Substitutions in a nanobody directed at 3-hydroxyanthranilate 3,4-dioxygenase

The target was a bacterial 3-hydroxyanthranilate 3,4-dioxygenase: MRVINFRKKFDQFDELWSPRIIAQMNDNDFKLVRIKGEFEWHSHSDTDEVFIVLDGQLVLEMRAGAVTIGSGEMFVVSAGVEHRPVAEEECRLLLIEKQGTSNTGDQPGAGKGKVGIPA

The starting nanobody, numbered sequentially along its chain, was: DVQLVESGGGLVQPGGSLRLSCAASGRNSRPYVSGWFRQAPGKEREFVVAIYRGGSATDAVSLEGRFTISRDNAKNTVYLQINSLRPEDTAVYYCASVREVKIFPFEDLGNYDYWGQGTLVTVSS

In silico complex, binder last:
């Protein structure tokens, strides 16, 4: 058991859209990711997905609406809900989701997605 | 100030098609979300469809593809294509838009900052 400092973990990588697994709890991964621009529409049929904004601003576009999530805020996307993350400026996220979940979800092309790199 | 003006309404027969237009003008006429609502006689105004500023063509989230939203950024105009029209589609159709991106869910009328005056669509029985 060790204290995890998010800033120090982020200093270890600068690649966008490349999740880094920093901890695990039961069957969930805790992932740090840097995002900028627009990702593709995707969903995760077997897991909820927690988005916690550590720095910057995230817009989560969904089919039923959109939310803006700022630093210190979080949002839970329920399993099966299609969504697309958007960030005009670099945004740093903590994601929590079931182990083995790809960032492109269950969509065609999921084989090009990223599950996360152990940090 | 943003001003929204709908057009394209009219009388159509069942099974027909109609395209509604919503022209935006004024300061900051490119909202993050634009949407269409409708109000049938004796009913409450209800959500039809919305589109993001980024031009995502996948934003037609209701009514099994009979209602398709699109936009022309050069003309600051949003369109609603209505296919396979039915008598229950008879309503006044309203265009709406949002200044800031905090609209969840799209069907909540309170999320929209600007509204047009509406255009009537009548589907003959």

All structures and binding effects here are model predictions, and experiments might show something different.

Mutant 1. T58S and D59W, both in CDR2, were together computed to be favorable and became the baseline. T58 had packed against target R63, whereas the smaller serine hydrogen-bonded to that residue's backbone. D59 had only grazed R63, and tryptophan found no lasting partner. In CDR3, V101 gained a main-chain hydrogen bond with target T68 but lost contact with target V59. The new bonds may have helped, although neither substitution could be credited alone.

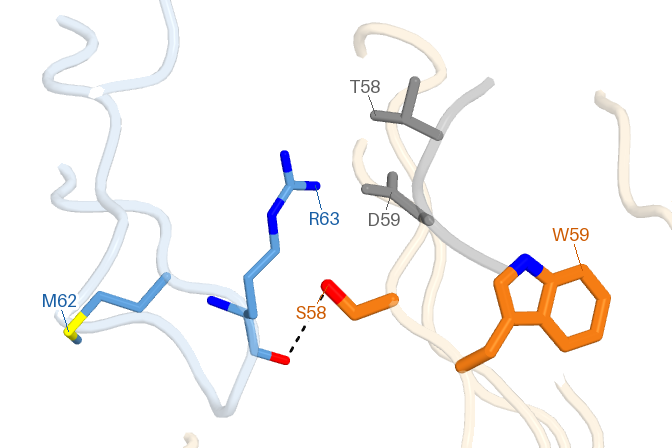
T58S and D59W near target M62 and R63, with the old binder laid onto the new pose, old side chains gray, new ones orange and target residues blue. Each close-up shows one of several predicted models, with close polar atoms joined by dashes; the text goes by what most predictions agree on, which may be fewer bonds.

Mutant 2. The CDR3 substitution V101T was predicted to destabilize the complex and was discarded. Valine had packed on target A66 and bonded to T68 through its backbone. Threonine, similar in shape but polar, packed on target V59 and added a side-chain hydrogen bond to T68, while the bond between the two main chains disappeared. In this setting the exchange apparently did not pay.

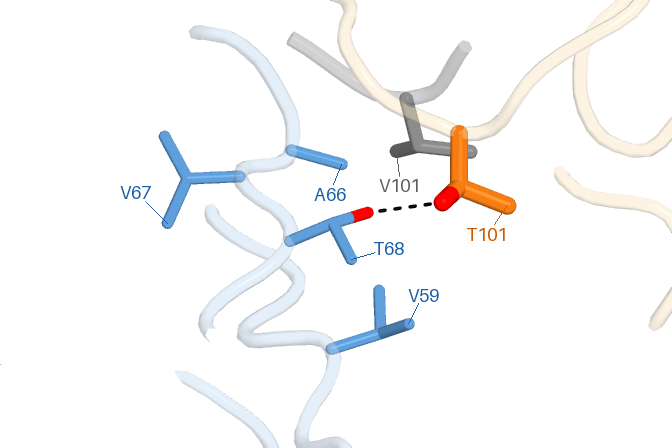
V101T with target V59, A66, V67 and T68.

Mutant 3. W59D, which restored the original CDR2 aspartate, was superior by the score and was kept. Unlike the idle tryptophan, aspartate packed against target R63 and formed a main-chain hydrogen bond with it. Binder A57 also bonded to R63, while S58 lost its bond and the CDR3 contacts shifted back toward their starting arrangement. The new baseline differed from the start only by T58S, which isolated that substitution as favorable in the model.

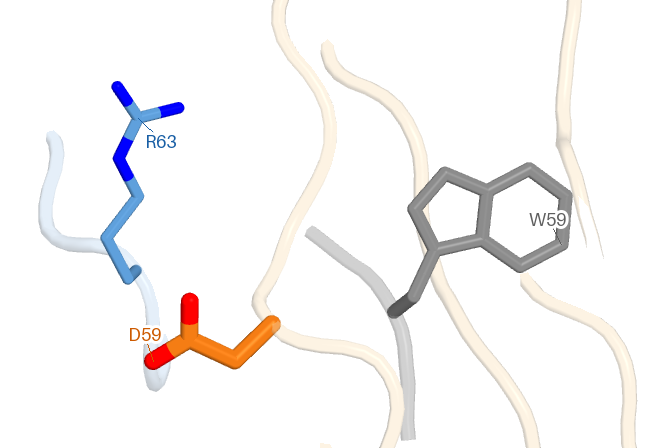
W59D beside target R63.

Mutant 4. I103T with P105T, in CDR3, was predicted to stabilize the complex, and both entered the baseline. I103 had made a main-chain hydrogen bond with target A66. Threonine instead packed on target V67 and hydrogen-bonded to both the backbone and side chain of T68, while binder F104 took over the bond to A66. Position 105 stayed at the fringe, near target A64. Despite a few lost contacts, the loop seemed to fit the target strand better, perhaps through the new threonine contacts, the removal of a rigid proline, or both.

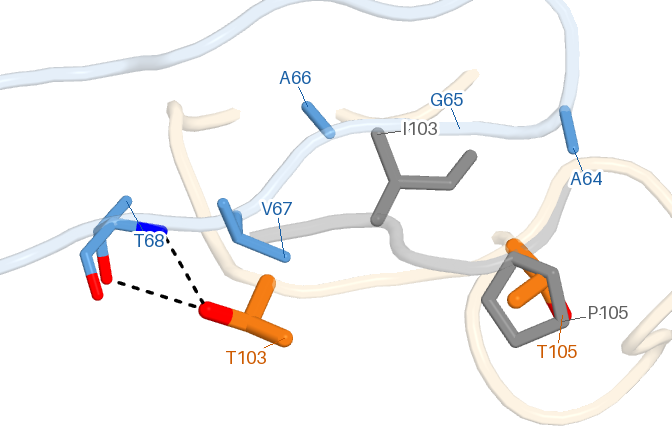
I103T and P105T along target A64 to T68, with the old binder laid onto the new pose.

Mutant 5. Y52F in CDR2 and F104V in CDR3 left the score essentially unchanged and were not adopted. Phenylalanine preserved the tyrosine's packing on target W41, E61 and A66 but, lacking a hydroxyl, gave up the bonds to the backbones of M62 and G65. V104 kept the main-chain bond with A66 without packing on it. Binder T103 also lost its bonds to target T68. These hydrogen bonds appeared dispensable here, though added packing by binder Y32 may have compensated.

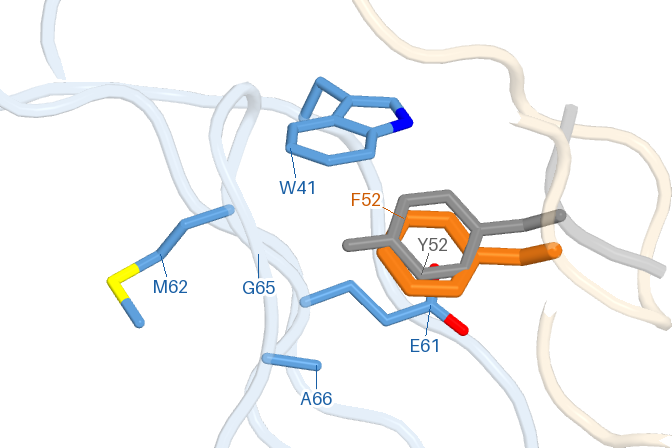
Y52F among target W41, E61, M62, G65 and A66.

Mutant 6. The CDR3 substitution L109E was computed to be about neutral, so the baseline stood. Neither leucine nor glutamate made steady contact with the target, which probably explained why a new charge mattered so little.

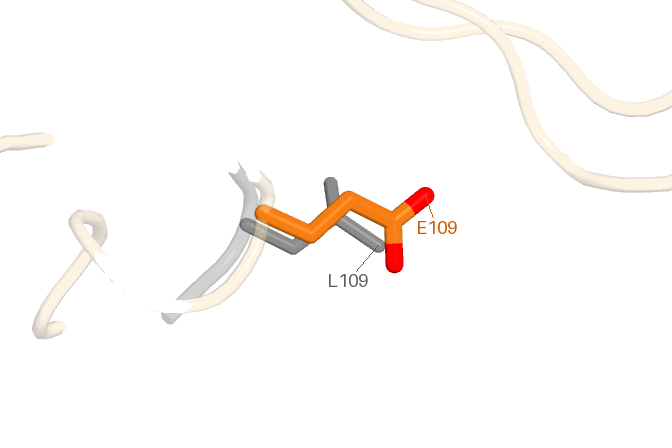
L109E, with no target residue close enough to be drawn.

Mutant 7. Combining S58R in CDR2 with T103I in CDR3 was inferior by the score, and the pair was dropped. Serine had made only glancing contact with target R63. Arginine packed on W41 and R63 but brought two positive charges close together. Isoleucine lost the threonine's packing on target V67 and its hydrogen bonds to T68. Charge repulsion, a poorer CDR3 fit, or both could have been responsible.

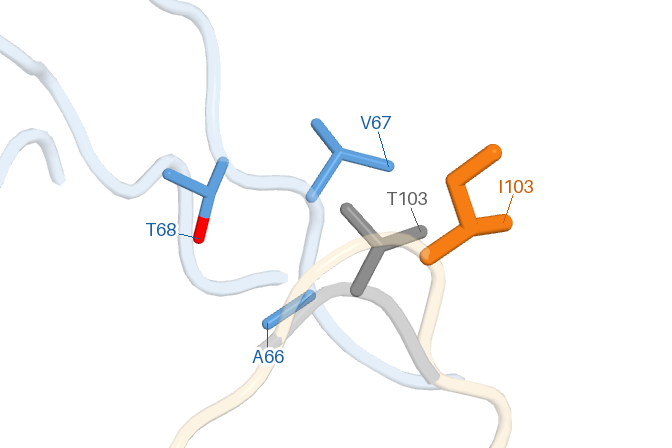
T103I near target A66, V67 and T68.

Mutant 8. S58Y in CDR2 and T105Y in CDR3 were computed to be strongly unfavorable and were rejected. Y58 packed on target W41 and R63, and Y105 on A64, where the smaller residues had hardly reached. Since packing increased, the contacts did not explain the result. One or both rings may have been awkward to accommodate.

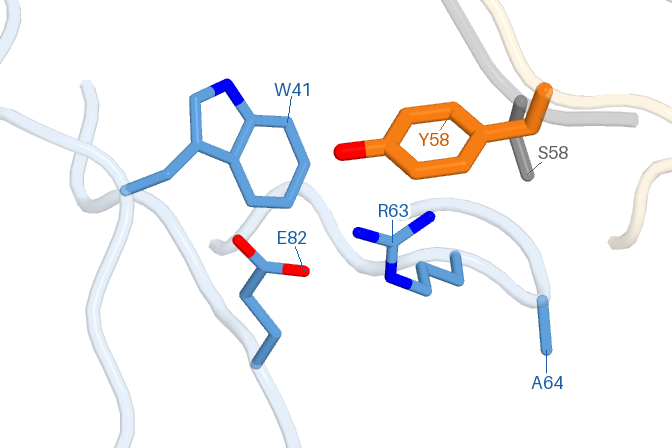
S58Y with target W41, R63, A64 and E82.

Mutant 9. V101T, now made in the remodeled CDR3, had no clear effect on the score and was not retained. Both valine and threonine packed on target V59. Unlike in mutant 2, there was no main-chain bond with T68 for this position to lose, which suggested that the cost of a substitution depended on how the surrounding loop lay.

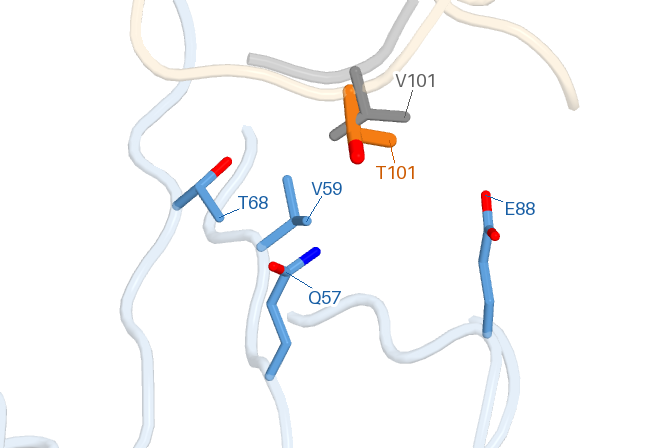
V101T with target Q57, V59, T68 and E88.

Mutant 10. Y52Q in CDR2 with F106I in CDR3 was predicted to destabilize the complex greatly, and neither was kept. Y52 had rested against target W41, E61 and A66, and F106 had covered the R63 to G65 turn. With both rings gone, the model could not place the nanobody reliably. Loss of aromatic packing was a plausible cause, but no new contacts could be interpreted.

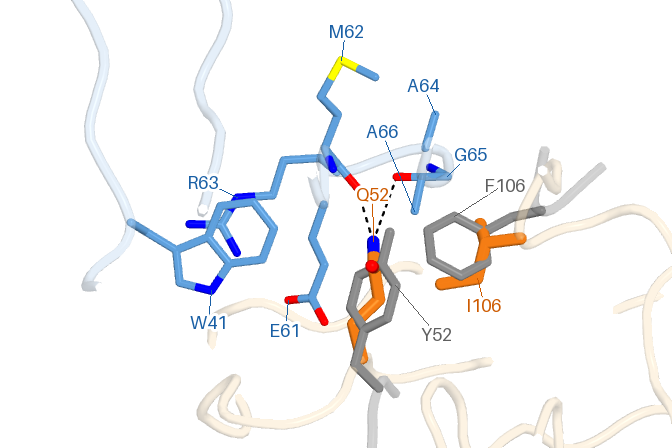
Y52Q and F106I with target W41 and E61 to A66.

Mutant 11. K102F, in CDR3, was computed to be unfavorable and was set aside. Lysine and phenylalanine alike only brushed target A66 and T68, and binder T103 lost one hydrogen bond to T68. The contacts offered little explanation, though an exposed site may suit a charged residue better than a hydrophobic ring.

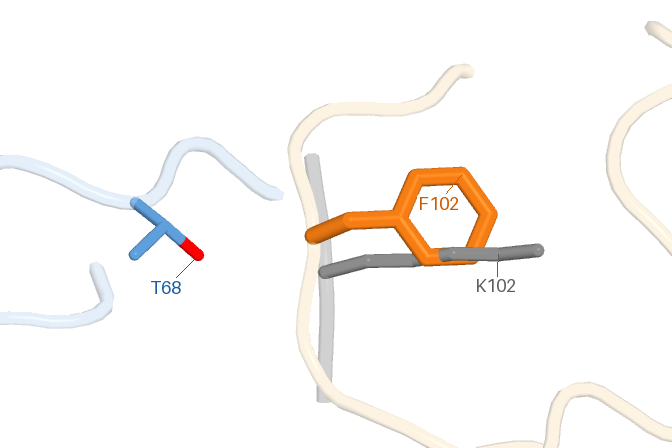
K102F near target T68.

Mutant 12. The adjacent CDR3 substitutions T103S and F104Y were far inferior by the score and were discarded. Serine retained a hydroxyl, yet it kept neither the hydrogen bonds to target T68 nor the packing on V67. Y104 preserved the main-chain bond with A66 but no longer packed there. The threonine's methyl group may have helped seat the loop, although the tyrosine could also have been at fault.

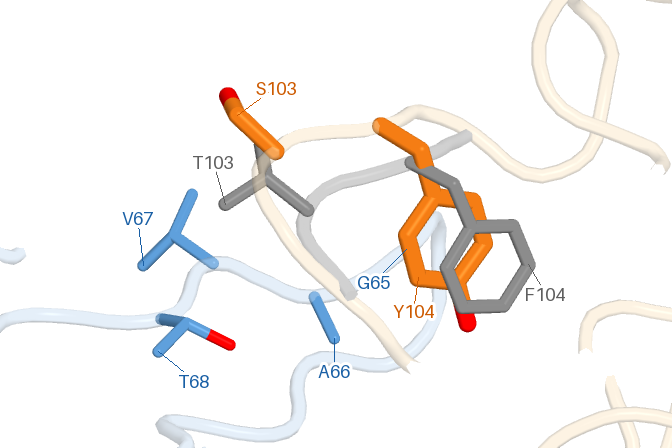
T103S and F104Y along target G65, A66, V67 and T68.

Mutant 13. T103V and F106H, both in CDR3, were predicted to leave the complex about as stable as the baseline, which was retained. Valine could not bond to target T68 through its side chain but still packed on V67, suggesting that shape mattered more than the hydroxyl. Histidine kept the main-chain bond and packing at target A64, and replaced packing on R63 and G65 with a hydrogen bond to the R63 backbone. Binder Y52 lost its hydrogen bonds and its contact with target W41, with no evident net cost.

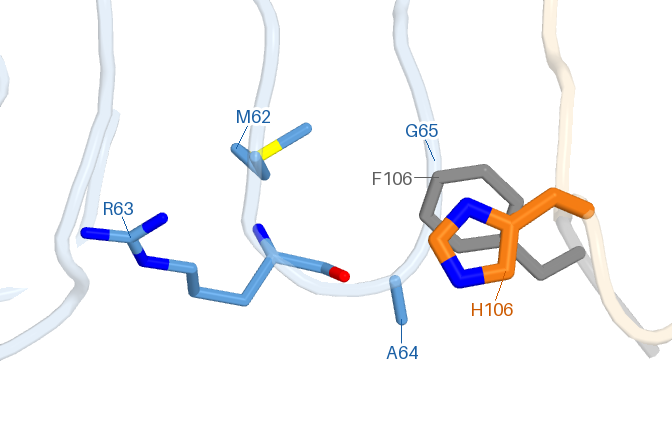
F106H beside target M62, R63, A64 and G65.

Mutant 14. Y52W and S56P in CDR2 were predicted to destabilize the complex and were not carried forward. Tryptophan packed on target E61, G65 and A66 but lost the tyrosine's hydrogen bonds and its contact with W41. Proline abolished the serine's hydrogen bond and packing with W41. A new salt bridge between binder D59 and target R84 apparently did not offset the release of W41 by both positions.

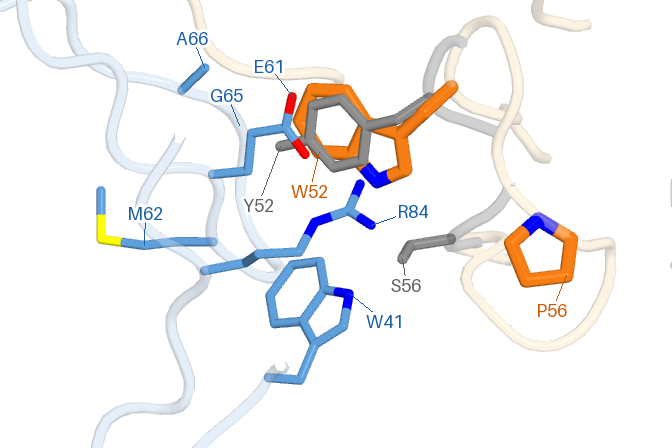
Y52W and S56P with target W41, E61, M62, G65, A66 and R84.

Mutant 15. A large computed penalty accompanied T103G and T105D in CDR3, so the baseline stayed. Glycine had no side chain to pack on target V67 or bond to T68, and it probably loosened the loop. Aspartate, like the threonine before it, scarcely reached target A64 and G65. The contacts pointed toward position 103, but a cost from the new charge could not be excluded.

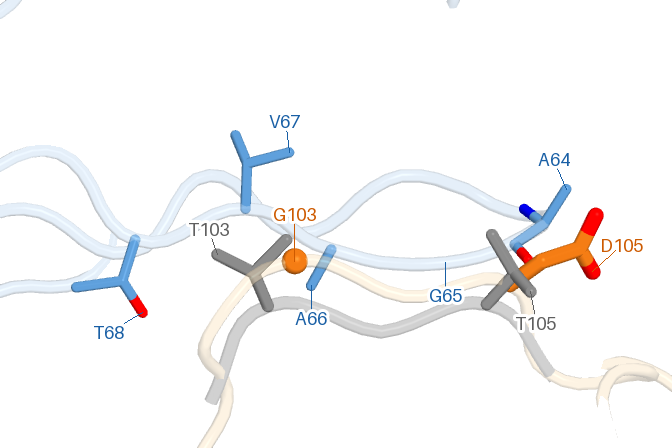
T103G and T105D along target A64 to T68.

Mutant 16. The single CDR1 substitution Y32H was far inferior by the score and was rejected. Both residues hydrogen-bonded to target E61, so the contacts did not account for the difference. The larger tyrosine ring may have provided a better bond geometry or supported the neighboring loops.

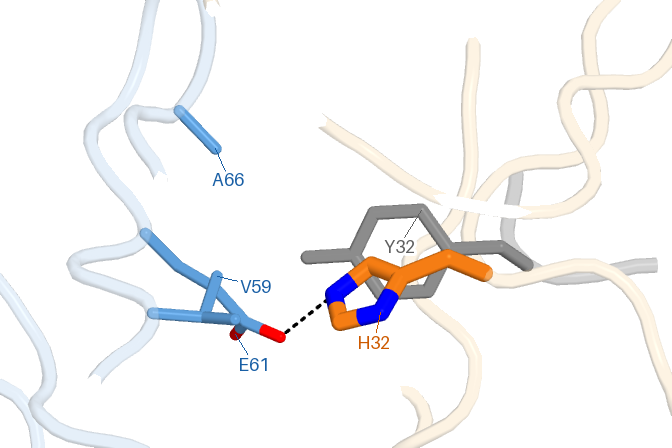
Y32H with target V59, E61 and A66.

Mutant 17. Y32D in CDR1 with A57V in CDR2 was computed to be highly unfavorable, and both were discarded. Y32 had bonded to target E61, and the A57 backbone to target R63, but the mutant yielded no trustworthy binding arrangement. Aspartate might have repelled E61, and the branched valine might have disturbed CDR2. Their effects could not be separated.

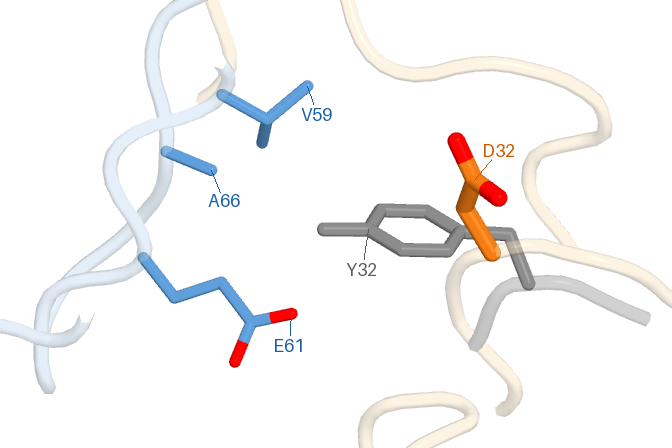
Y32D with target V59, E61 and A66.

Mutant 18. S56L in CDR2 and F106I in CDR3 were predicted to destabilize the complex severely and were not kept. Leucine packed on target W41 without the serine's hydrogen bond, and binder Y52 lost contact with W41. Isoleucine held on to target A64 but gave up R63 and G65, without the compensating bond that histidine had made. Either loss could have contributed.

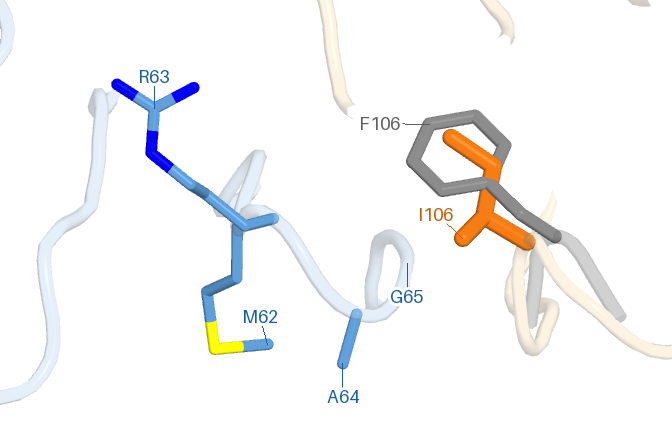
F106I beside target M62, R63, A64 and G65.

The best design was mutant 4, which carried T58S, I103T and P105T. It was far superior to the start by the score, although its interface was predicted with only moderate confidence.

Its sequence was: DVQLVESGGGLVQPGGSLRLSCAASGRNSRPYVSGWFRQAPGKEREFVVAIYRGGSASDAVSLEGRFTISRDNAKNTVYLQINSLRPEDTAVYYCASVREVKTFTFEDLGNYDYWGQGTLVTVSS

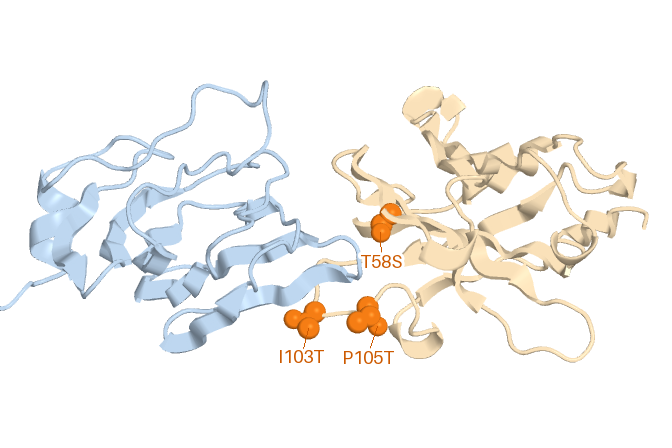
The whole final complex, with the target pale blue, the binder pale orange and the side chains that differ from the start shown as orange spheres.

The predictions favored a binder that gripped the target's R63 to G65 turn and its flanking strands. In CDR3, the backbones of F104 and F106 paired with target A66 and A64, and V101 packed on target V59. Position 103 appeared to need a compact, branched side chain against target V67, either threonine or valine, while position 106 seemed to want a flat ring, phenylalanine or histidine. In CDR1, tyrosine at 32 facing target E61 was strongly preferred to histidine. In CDR2, the predictions favored a tyrosine or phenylalanine ring at 52, serine at 56 bonding to target W41, and A57, S58 and D59 alongside target R63.

Single substitutions argued against tryptophan at binder position 59 and phenylalanine at 102. Paired substitutions, with less certainty about each member, argued against bulk or positive charge at 58, glutamine or tryptophan at 52, proline or leucine at 56, glycine, serine or isoleucine at 103, and isoleucine at 106. They also cast doubt on aspartate at 32, valine at 57, tyrosine at 104, and tyrosine or aspartate at 105. Overall, the predictions favored side chains that fitted the turn and strands closely over larger ones that merely added contacts.